User: The target is an exonuclease domain-containing protein from Moraxella.

Target sequence: MNISAHALILDTETTGTKDPHVTEIAWLEIDTLLMPTGQHFNARFNPQKPIKYGASKVTGIYDEDVAECPPHTSFVMPQITYLIGHHISYDLSVLKNAGVDISNIKPICTCILARKFFGELPKFGLGALLTHFYPDDKQTYEMHAHGAYFDVLFTHKVLMALNERIEADDFETLFLNCLPKTMPFGKHKGKEFKDIPPDYKRWLARQDIDIALKMALEC

Starting minibinder: MERLRLVELSITYQGRRLRRRARVPEGARILGSYIFHFRNREFILPVILPDGRPVYVRVLTEREMR

The predicted pose of the binder on its target:
């Protein structure tokens, strides 16, 4: 079995944007043709901290709904190289808080891909992209948005539409197109990575930074 | 032996409105409209089985509906 040939599309619901702990995880495994393999997951977790009211209002998940669920640290991440999602860097931080080793996971963000290849569009939220590519799904999105499992399926539909233009033959190509091209902060802010001293890049890559930035520095 | 039901679909693709059908497992929920699979040049329909498993069923061609 070639594990590197498959990817997961993943979404999380959480306690809120500040120090988020996961309350629901869903994922769908896809092959290099972007077709579902049949492997999937959807479960709720006890985040072991209170859920913010604003988060509960959006997700429909309240403290009592997850009080008897397994702890968020019990989630077992499948062994995969590529992780796909809409704003997937957020979900990676949530998985890290759940104890998942994210250091070797290559992120593919459908929002970044949409901005890059469909830059003429006015909006890049998941619902806006979904209804742009699939106008008949507007009502379905409005009914099911912010459920982890449905957001995974919506993200898959968006990825399929994006790749109709991108025409990537593998996940590595999608991943490379998601990497930042310029330094986002610090002494070399705004410089392309090729113009940054190699010893500075090596030093920064060893710090506790966003995984996509770390991978961009090491490429 | 899994029982199937025939579902009518209204597909909007490239500015055209198409009517198609899919054979969907009985009790499955349909997750919105179709996906066009560019490389296979076919429409597929995501559904959720009663046990929660997602499956993608192929949308019948006009030929298959005759």
């Amino acid at each position: 079995m070639n594990i590197s040939a498959h990817a997961l599309i993943l979404d999380t619901e959480t306690t809120g944007t500040k120090d988020p702990h996961v309350t629901e995880i869903a994922w769908l495994e896809i092959d290099t043709l972007l077709m579902p393999t049949g492997q999937h997951f959807n479960a709720r977790f006890n985040p072991q901290k209170p859920i913010k009211y604003g988060a509960s209002k959006v997700t429909g998940i309240y403290d009592e709904d997850v009080a008897e669920c397994p702890p968020h640290t019990s989630f077992v991440m499948p062994q995969i190289t590529y992780l796909i999602g809409h704003h997937i860097s957020y979900d990676l931080s949530v998985l890290k808080n759940a104890g998942v080793d994210i250091s070797n996971i290559k992120p593919i963000c459908t929002c970044i891909l949409a901005r890059k290849f469909f830059g003429e569009l006015p909006k890049f939220g998941l619902g806006a992209l979904l209804t742009h590519f699939y106008p008949d799904d507007k009502q379905t999105y409005e009914m099911h948005a912010h459920g982890a499992y449905f957001d995974v399926l919506f993200t898959h539909k968006v990825l399929m539409a994006l790749n109709e233009r991108i025409e990537a033959d593998d996940f590595e190509t999608l991943f490379l197109n998601c990497l930042p091209k310029t330094m986002p902060f610090g002494k070399h802010k705004g410089k392309e990575f090729k113009d940054i001293p190699p010893d500075y890049k090596r030093w920064l890559a060893r710090q506790d930074i966003d995984i996509a930035l770390k991978m961009a520095l090491e490429c | 032996m899994e029982r199937l039901r025939l579902v009518e679909l209204s597909i909007t693709y490239q500015g055209r409105r198409l009517r198609r059908r899919a054979r969907v497992p009985e009790g499955a929920r349909i997750l919105g409209s179709y996906i066009f699979h560019f490389r296979n040049r076919e429409f597929i329909l995501p559904v959720i089985l009663p046990d929660g498993r997602p499956v993608y069923v192929r949308v019948l061609t006009e030929r298959e509906m005759r």

Advisor: All structures and effects on binding described here are computed predictions, presumably reasonable guesses but not measurements.

User: The first step is S33G in a binder loop. What happens?

Advisor: Binder S33 hydrogen-bonds to target D137 and K157 through both backbone and side chain. Glycine is expected to reduce affinity. No reliable pose emerges, but losing the hydroxyl and loosening the loop are plausible causes.

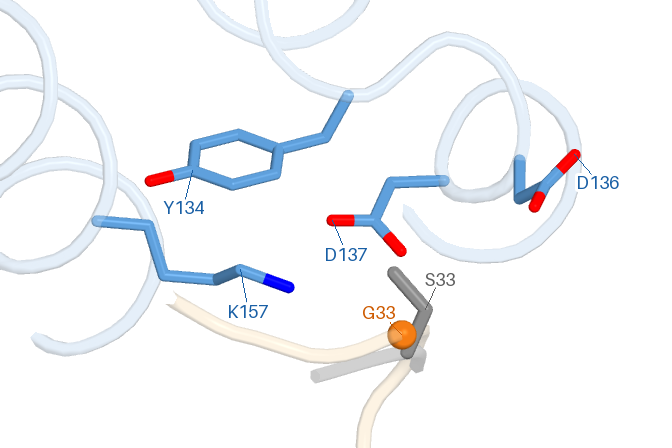
S33G is shown with the old side chain in gray, the new residue in orange, and target Y134, D136, D137 and K157 in blue. Dashes in these pictures mark polar contacts in a single prediction; the discussion ignores those that don't recur across predictions.

User: What about H37I?

Advisor: H37, on the binder's third strand, hydrogen-bonds to the backbone of target L33 and rests against target L33, M35 and M160. Predicted binding is reduced. The variant's placement is uncertain, though an isoleucine side chain cannot supply that hydrogen bond, which may matter.

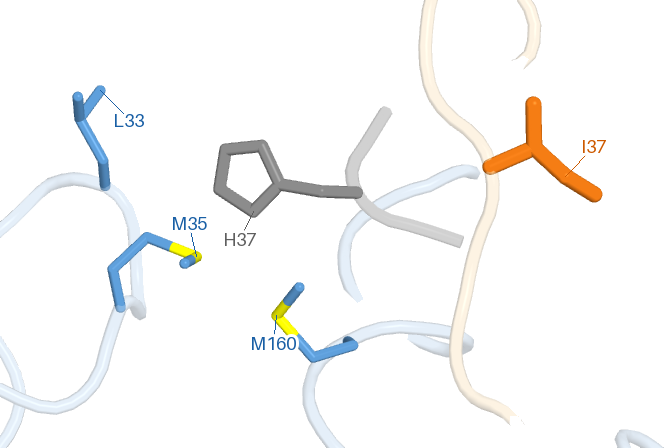
H37I is laid onto the earlier pose, beside target L33, M35 and M160.

User: And S33H?

Advisor: The baseline, still the starting design, has S33 bonded to target D137 and K157. Histidine is predicted to destabilize the complex, with no dependable pose. Taken with glycine, this suggests that the site suits a side chain both small and polar.

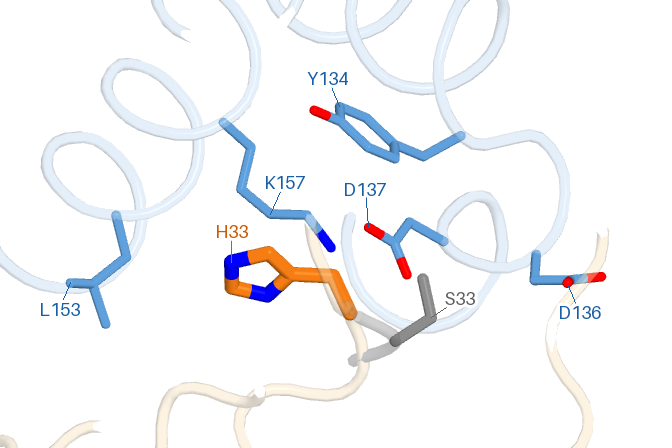
S33H is laid onto the earlier pose, with target Y134, D136, D137, L153 and K157.

User: What does R17M do?

Advisor: R17, on the binder's second strand, has no consistent target contact. Predicted binding is essentially unchanged, so arginine stays. Methionine finds no partner either, and a new hydrogen bond from binder R29 to target H144 brings no evident benefit.

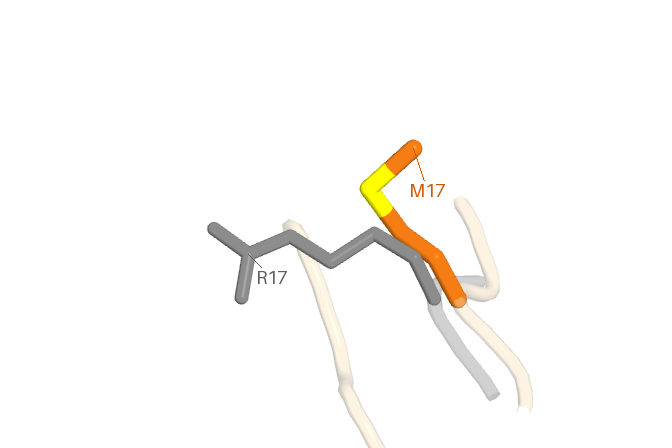
R17M is shown with the old binder laid onto the new pose and no target residue close enough to draw.

User: How does G32N fare?

Advisor: Binder G32 lies in a loop, grazing target D137 and T140. The replacement is expected to reduce affinity. The variant cannot be placed reliably; perhaps the loop needs glycine's small size or backbone freedom.

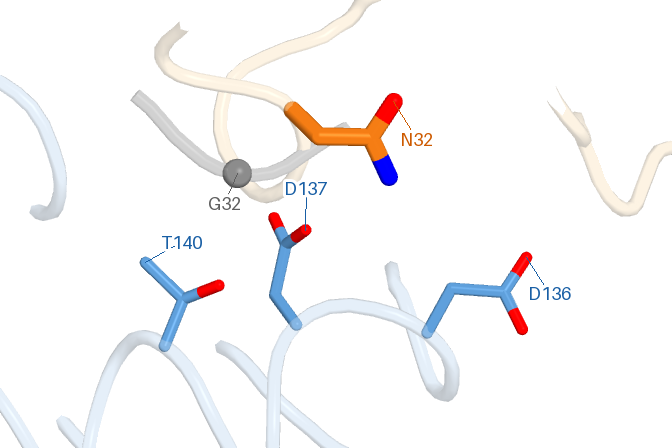
G32N is laid onto the earlier pose, near target D136, D137 and T140.

User: What happens with I44Y?

Advisor: I44, on the binder's fourth strand, lies against target M35. Tyrosine is expected to enhance affinity and joins the baseline. It meets the same methionine, whose sulfur may favor an aromatic ring. Elsewhere, binder Y13 and F38 gain packing against target E164 and N163 respectively, and the backbone of binder G52 hydrogen-bonds to target Y149.

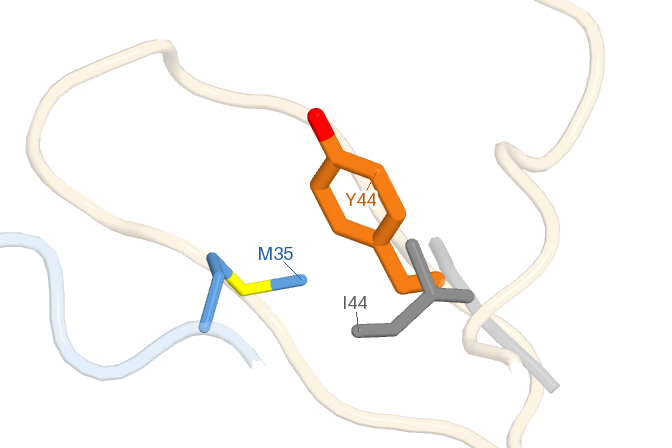
I44Y is shown beside target M35.

User: And R39E?

Advisor: From a binder loop, R39 forms a salt bridge with target D169 and hydrogen-bonds to the backbone of target E167 and A168. Predicted binding is sharply reduced. There is no trustworthy pose, but a negative charge would probably be repelled by this acidic stretch.

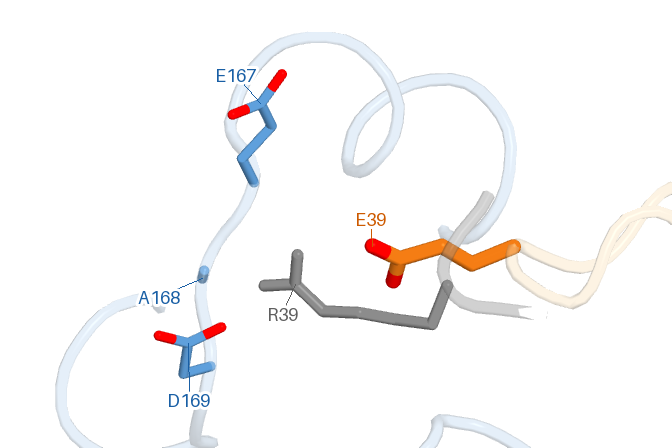
R39E is shown with target E167, A168 and D169.

User: What about I35K?

Advisor: I35, on the binder's third strand, nestles against target K157 and M160. Lysine is predicted to destabilize the complex greatly. Its placement is unresolved, but it likely brings a positive charge into nonpolar packing beside another lysine.

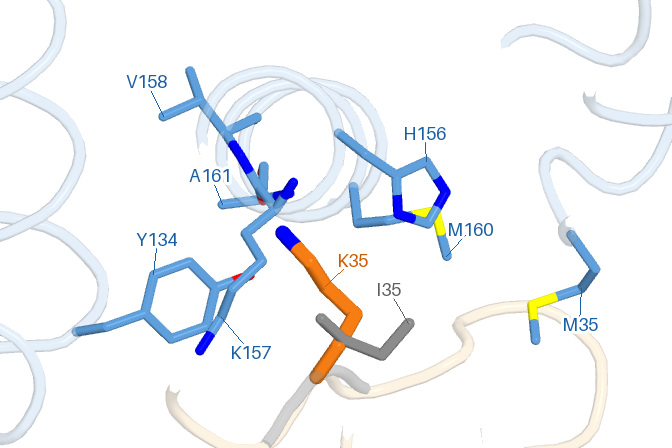
I35K is laid onto the earlier pose, among target residues including M35, Y134, K157 and M160.

User: What does N40R change?

Advisor: Binder N40 sits in a loop without a regular target partner. Predicted binding is improved, and R40 enters the baseline. Arginine only brushes target L33 and M35, so its longer reach may help, but these contacts explain little.

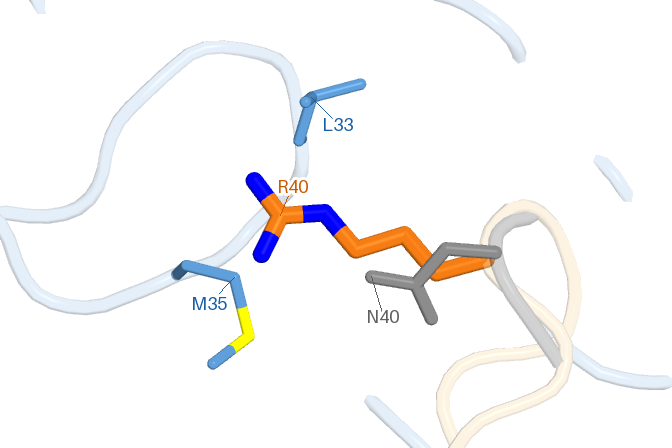
N40R is shown near target L33 and M35.

User: How about I35E?

Advisor: In this baseline, binder I35 contacts target Y134, K157 and M160. Glutamate is expected to reduce affinity severely and yields no reliable pose. Since both charges fare badly, the position probably needs a hydrophobic side chain, even beside a lysine.

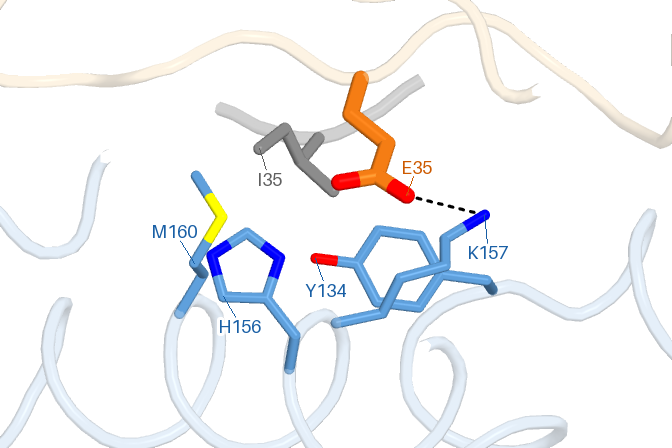
I35E is shown with target Y134, H156, K157 and M160.

User: This step is Y44I. What follows?

Advisor: Binder Y44 rests on target M35. Restoring isoleucine is predicted to destabilize the complex strongly. It still touches that methionine, so the contacts alone do not explain the size of the loss, but both directions of the swap favor tyrosine, perhaps for its broad face.

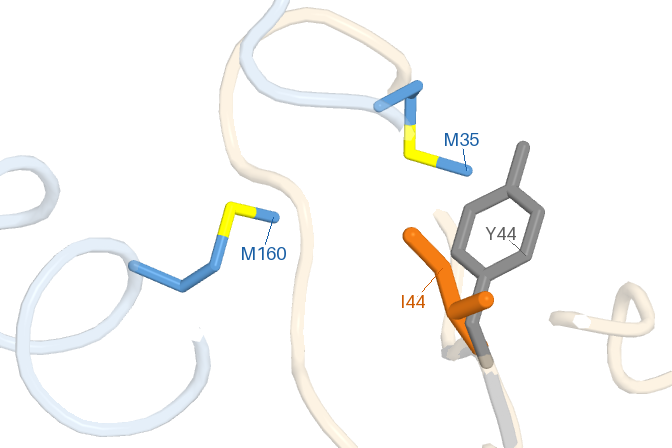
Y44I is shown with target M35 and M160.

User: And Y34L?

Advisor: Y34, in a binder loop, leans on target Y134. Predicted binding is reduced. Leucine scarcely reaches that tyrosine, while binder R17 gains a salt bridge to target D136 and binder H37 gains packing against target L33. These mixed changes offer no clear explanation.

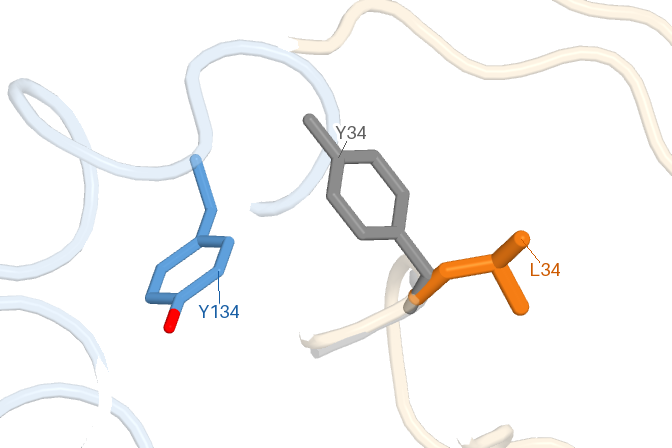
Binder Y34L is shown beside target Y134.

User: What does R39H do?

Advisor: Binder R39 pairs with target D169 and hydrogen-bonds to the backbone of target E167. Histidine is expected to reduce affinity. It makes only a hydrogen bond to D169, and binder F38 loses its packing against target N163 and E164. Arginine's charge and length probably suit this acidic loop better.

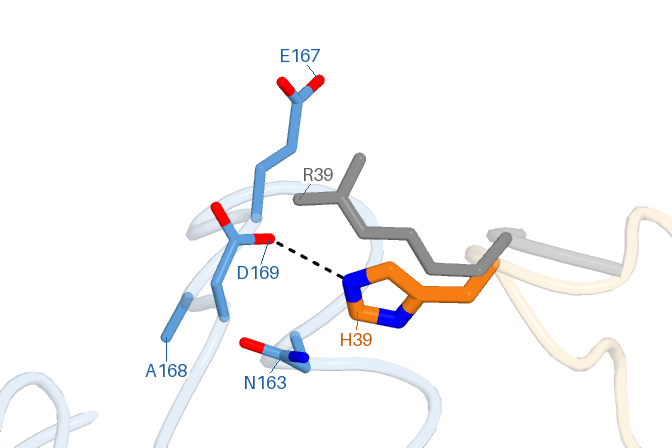
R39H is shown with target N163, E167, A168 and D169.

User: What about F38T?

Advisor: The binder's loop residue F38 spreads across target N163, E164 and E167. Predicted binding is greatly reduced. Threonine just grazes E164, and binder R39 loses its hydrogen bond to the target E167 backbone. The ring likely both covers surface and positions its neighbor.

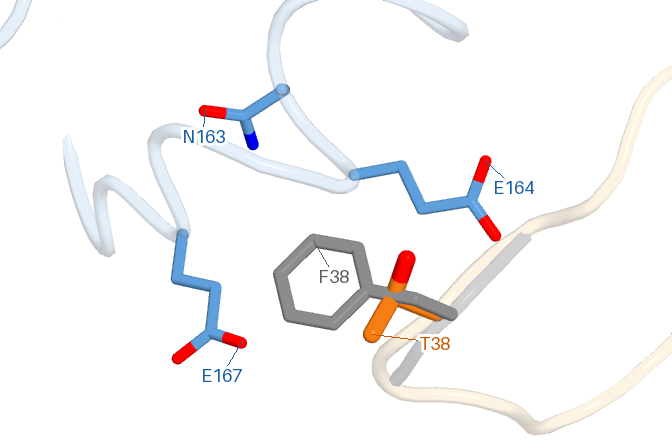
F38T is shown with target N163, E164 and E167.

User: How does Y13K fare?

Advisor: Y13, on the binder's first strand, lies against target E164 and hydrogen-bonds to it. The replacement is predicted to destabilize the complex. Lysine makes no lasting contact, although binder P54 picks up target L28. A rigid ring may hold its polar tip in place better than a flexible chain does.

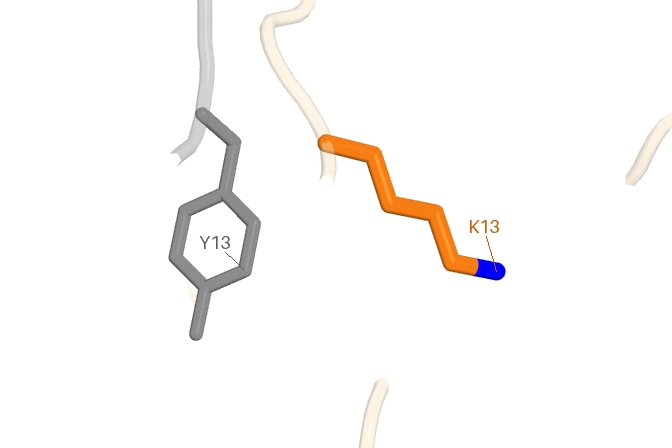
Y13K is shown with the old binder laid onto the new pose and no target residue close enough to draw.

User: What happens with Y34P?

Advisor: Binder Y34 still leans on target Y134. Proline is expected to enhance affinity greatly and joins the baseline. It hardly touches that tyrosine, but binder T12 gains a hydrogen bond and R17 a salt bridge to target D136, while binder I35 reaches target M35. Leucine also gives up the packing and gains that salt bridge, so the difference may lie in proline restraining the loop in a favorable shape.

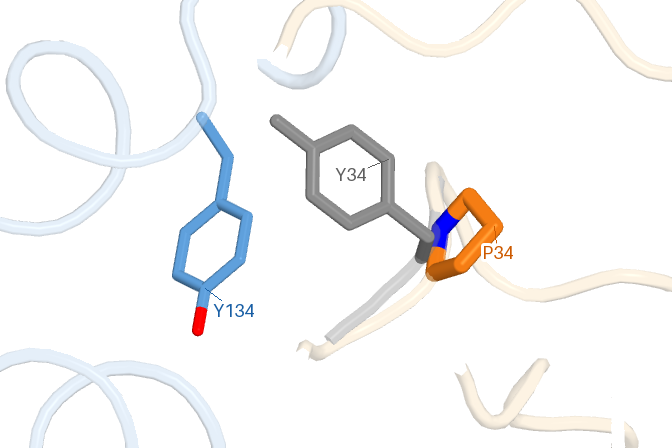
Binder Y34P is shown beside target Y134.

User: And G52S?

Advisor: G52, on the binder's fifth strand, hydrogen-bonds through its backbone to target Y149. Predicted binding is about the same, so glycine stays. Serine keeps the bond, which presumably needs no help from a side chain.

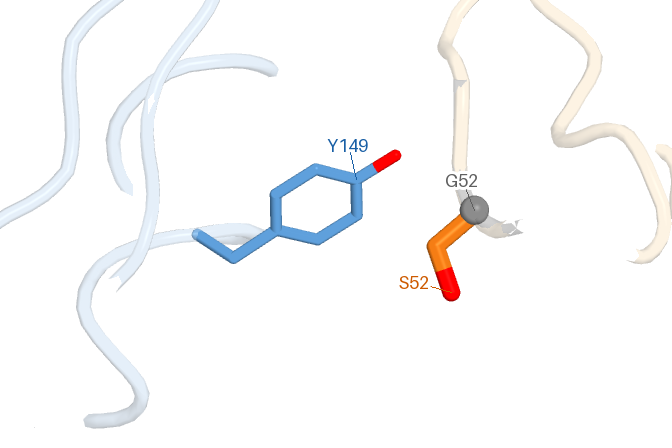
G52S is shown beside target Y149.

User: What about R40M?

Advisor: Binder R40 lightly touches target L33 and M35. Methionine leaves predicted binding practically unchanged, and the baseline keeps arginine. It settles against target L33, suggesting that length may matter more here than charge.

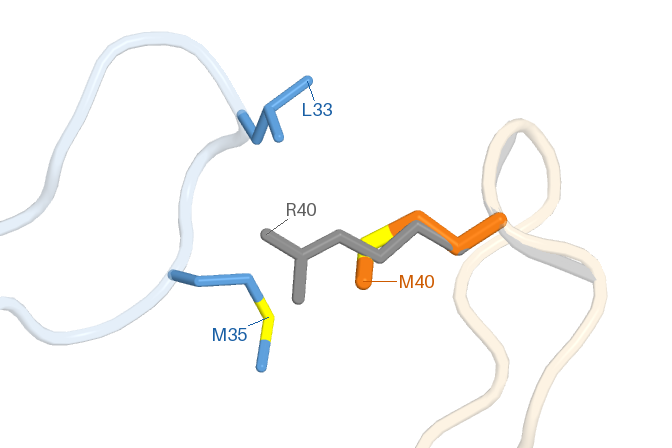
R40M is shown near target L33 and M35.

User: Which design is best overall?

Advisor: The design carrying Y34P, N40R and I44Y, whose predicted binding is greatly improved over the start, with a confidently modelled interface.

Final sequence: MERLRLVELSITYQGRRLRRRARVPEGARILGSPIFHFRRREFYLPVILPDGRPVYVRVLTEREMR

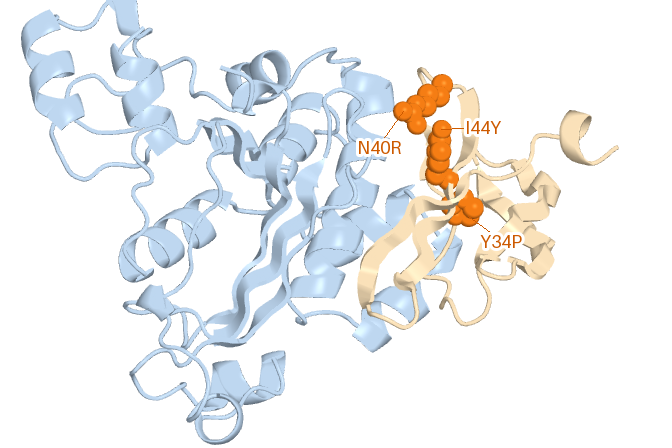
The final complex shows the target in pale blue and the binder in pale orange, with side chains that differ from the start as orange spheres.

User: What does this target want from a binder?

Advisor: The predictions favor hydrophobic packing around target M35 and M160, supplied by a nonpolar binder I35, an aromatic Y44, and H37, which also hydrogen-bonds to the target backbone. Along target N163 to D169, they favor rings at binder Y13 and F38 and a long, positive R39. Near target D136 and D137, they favor a compact binder loop of G32, hydroxyl-bearing S33 and rigid P34, with binder T12 and R17 adding polar contacts.

Binder L31, I48, P54 and Y56 cover the target helix from Y149 to H156 in the model, though no replacement tests them. Binder position 40 accepts arginine or methionine, and position 52 glycine or serine.

In the binder, the predictions disfavor either charge at 35, glutamate or histidine at 39, and loss of the rings at 13, 38 or 44. They also argue against asparagine at 32, glycine or histidine at 33, leucine at 34 and isoleucine at 37.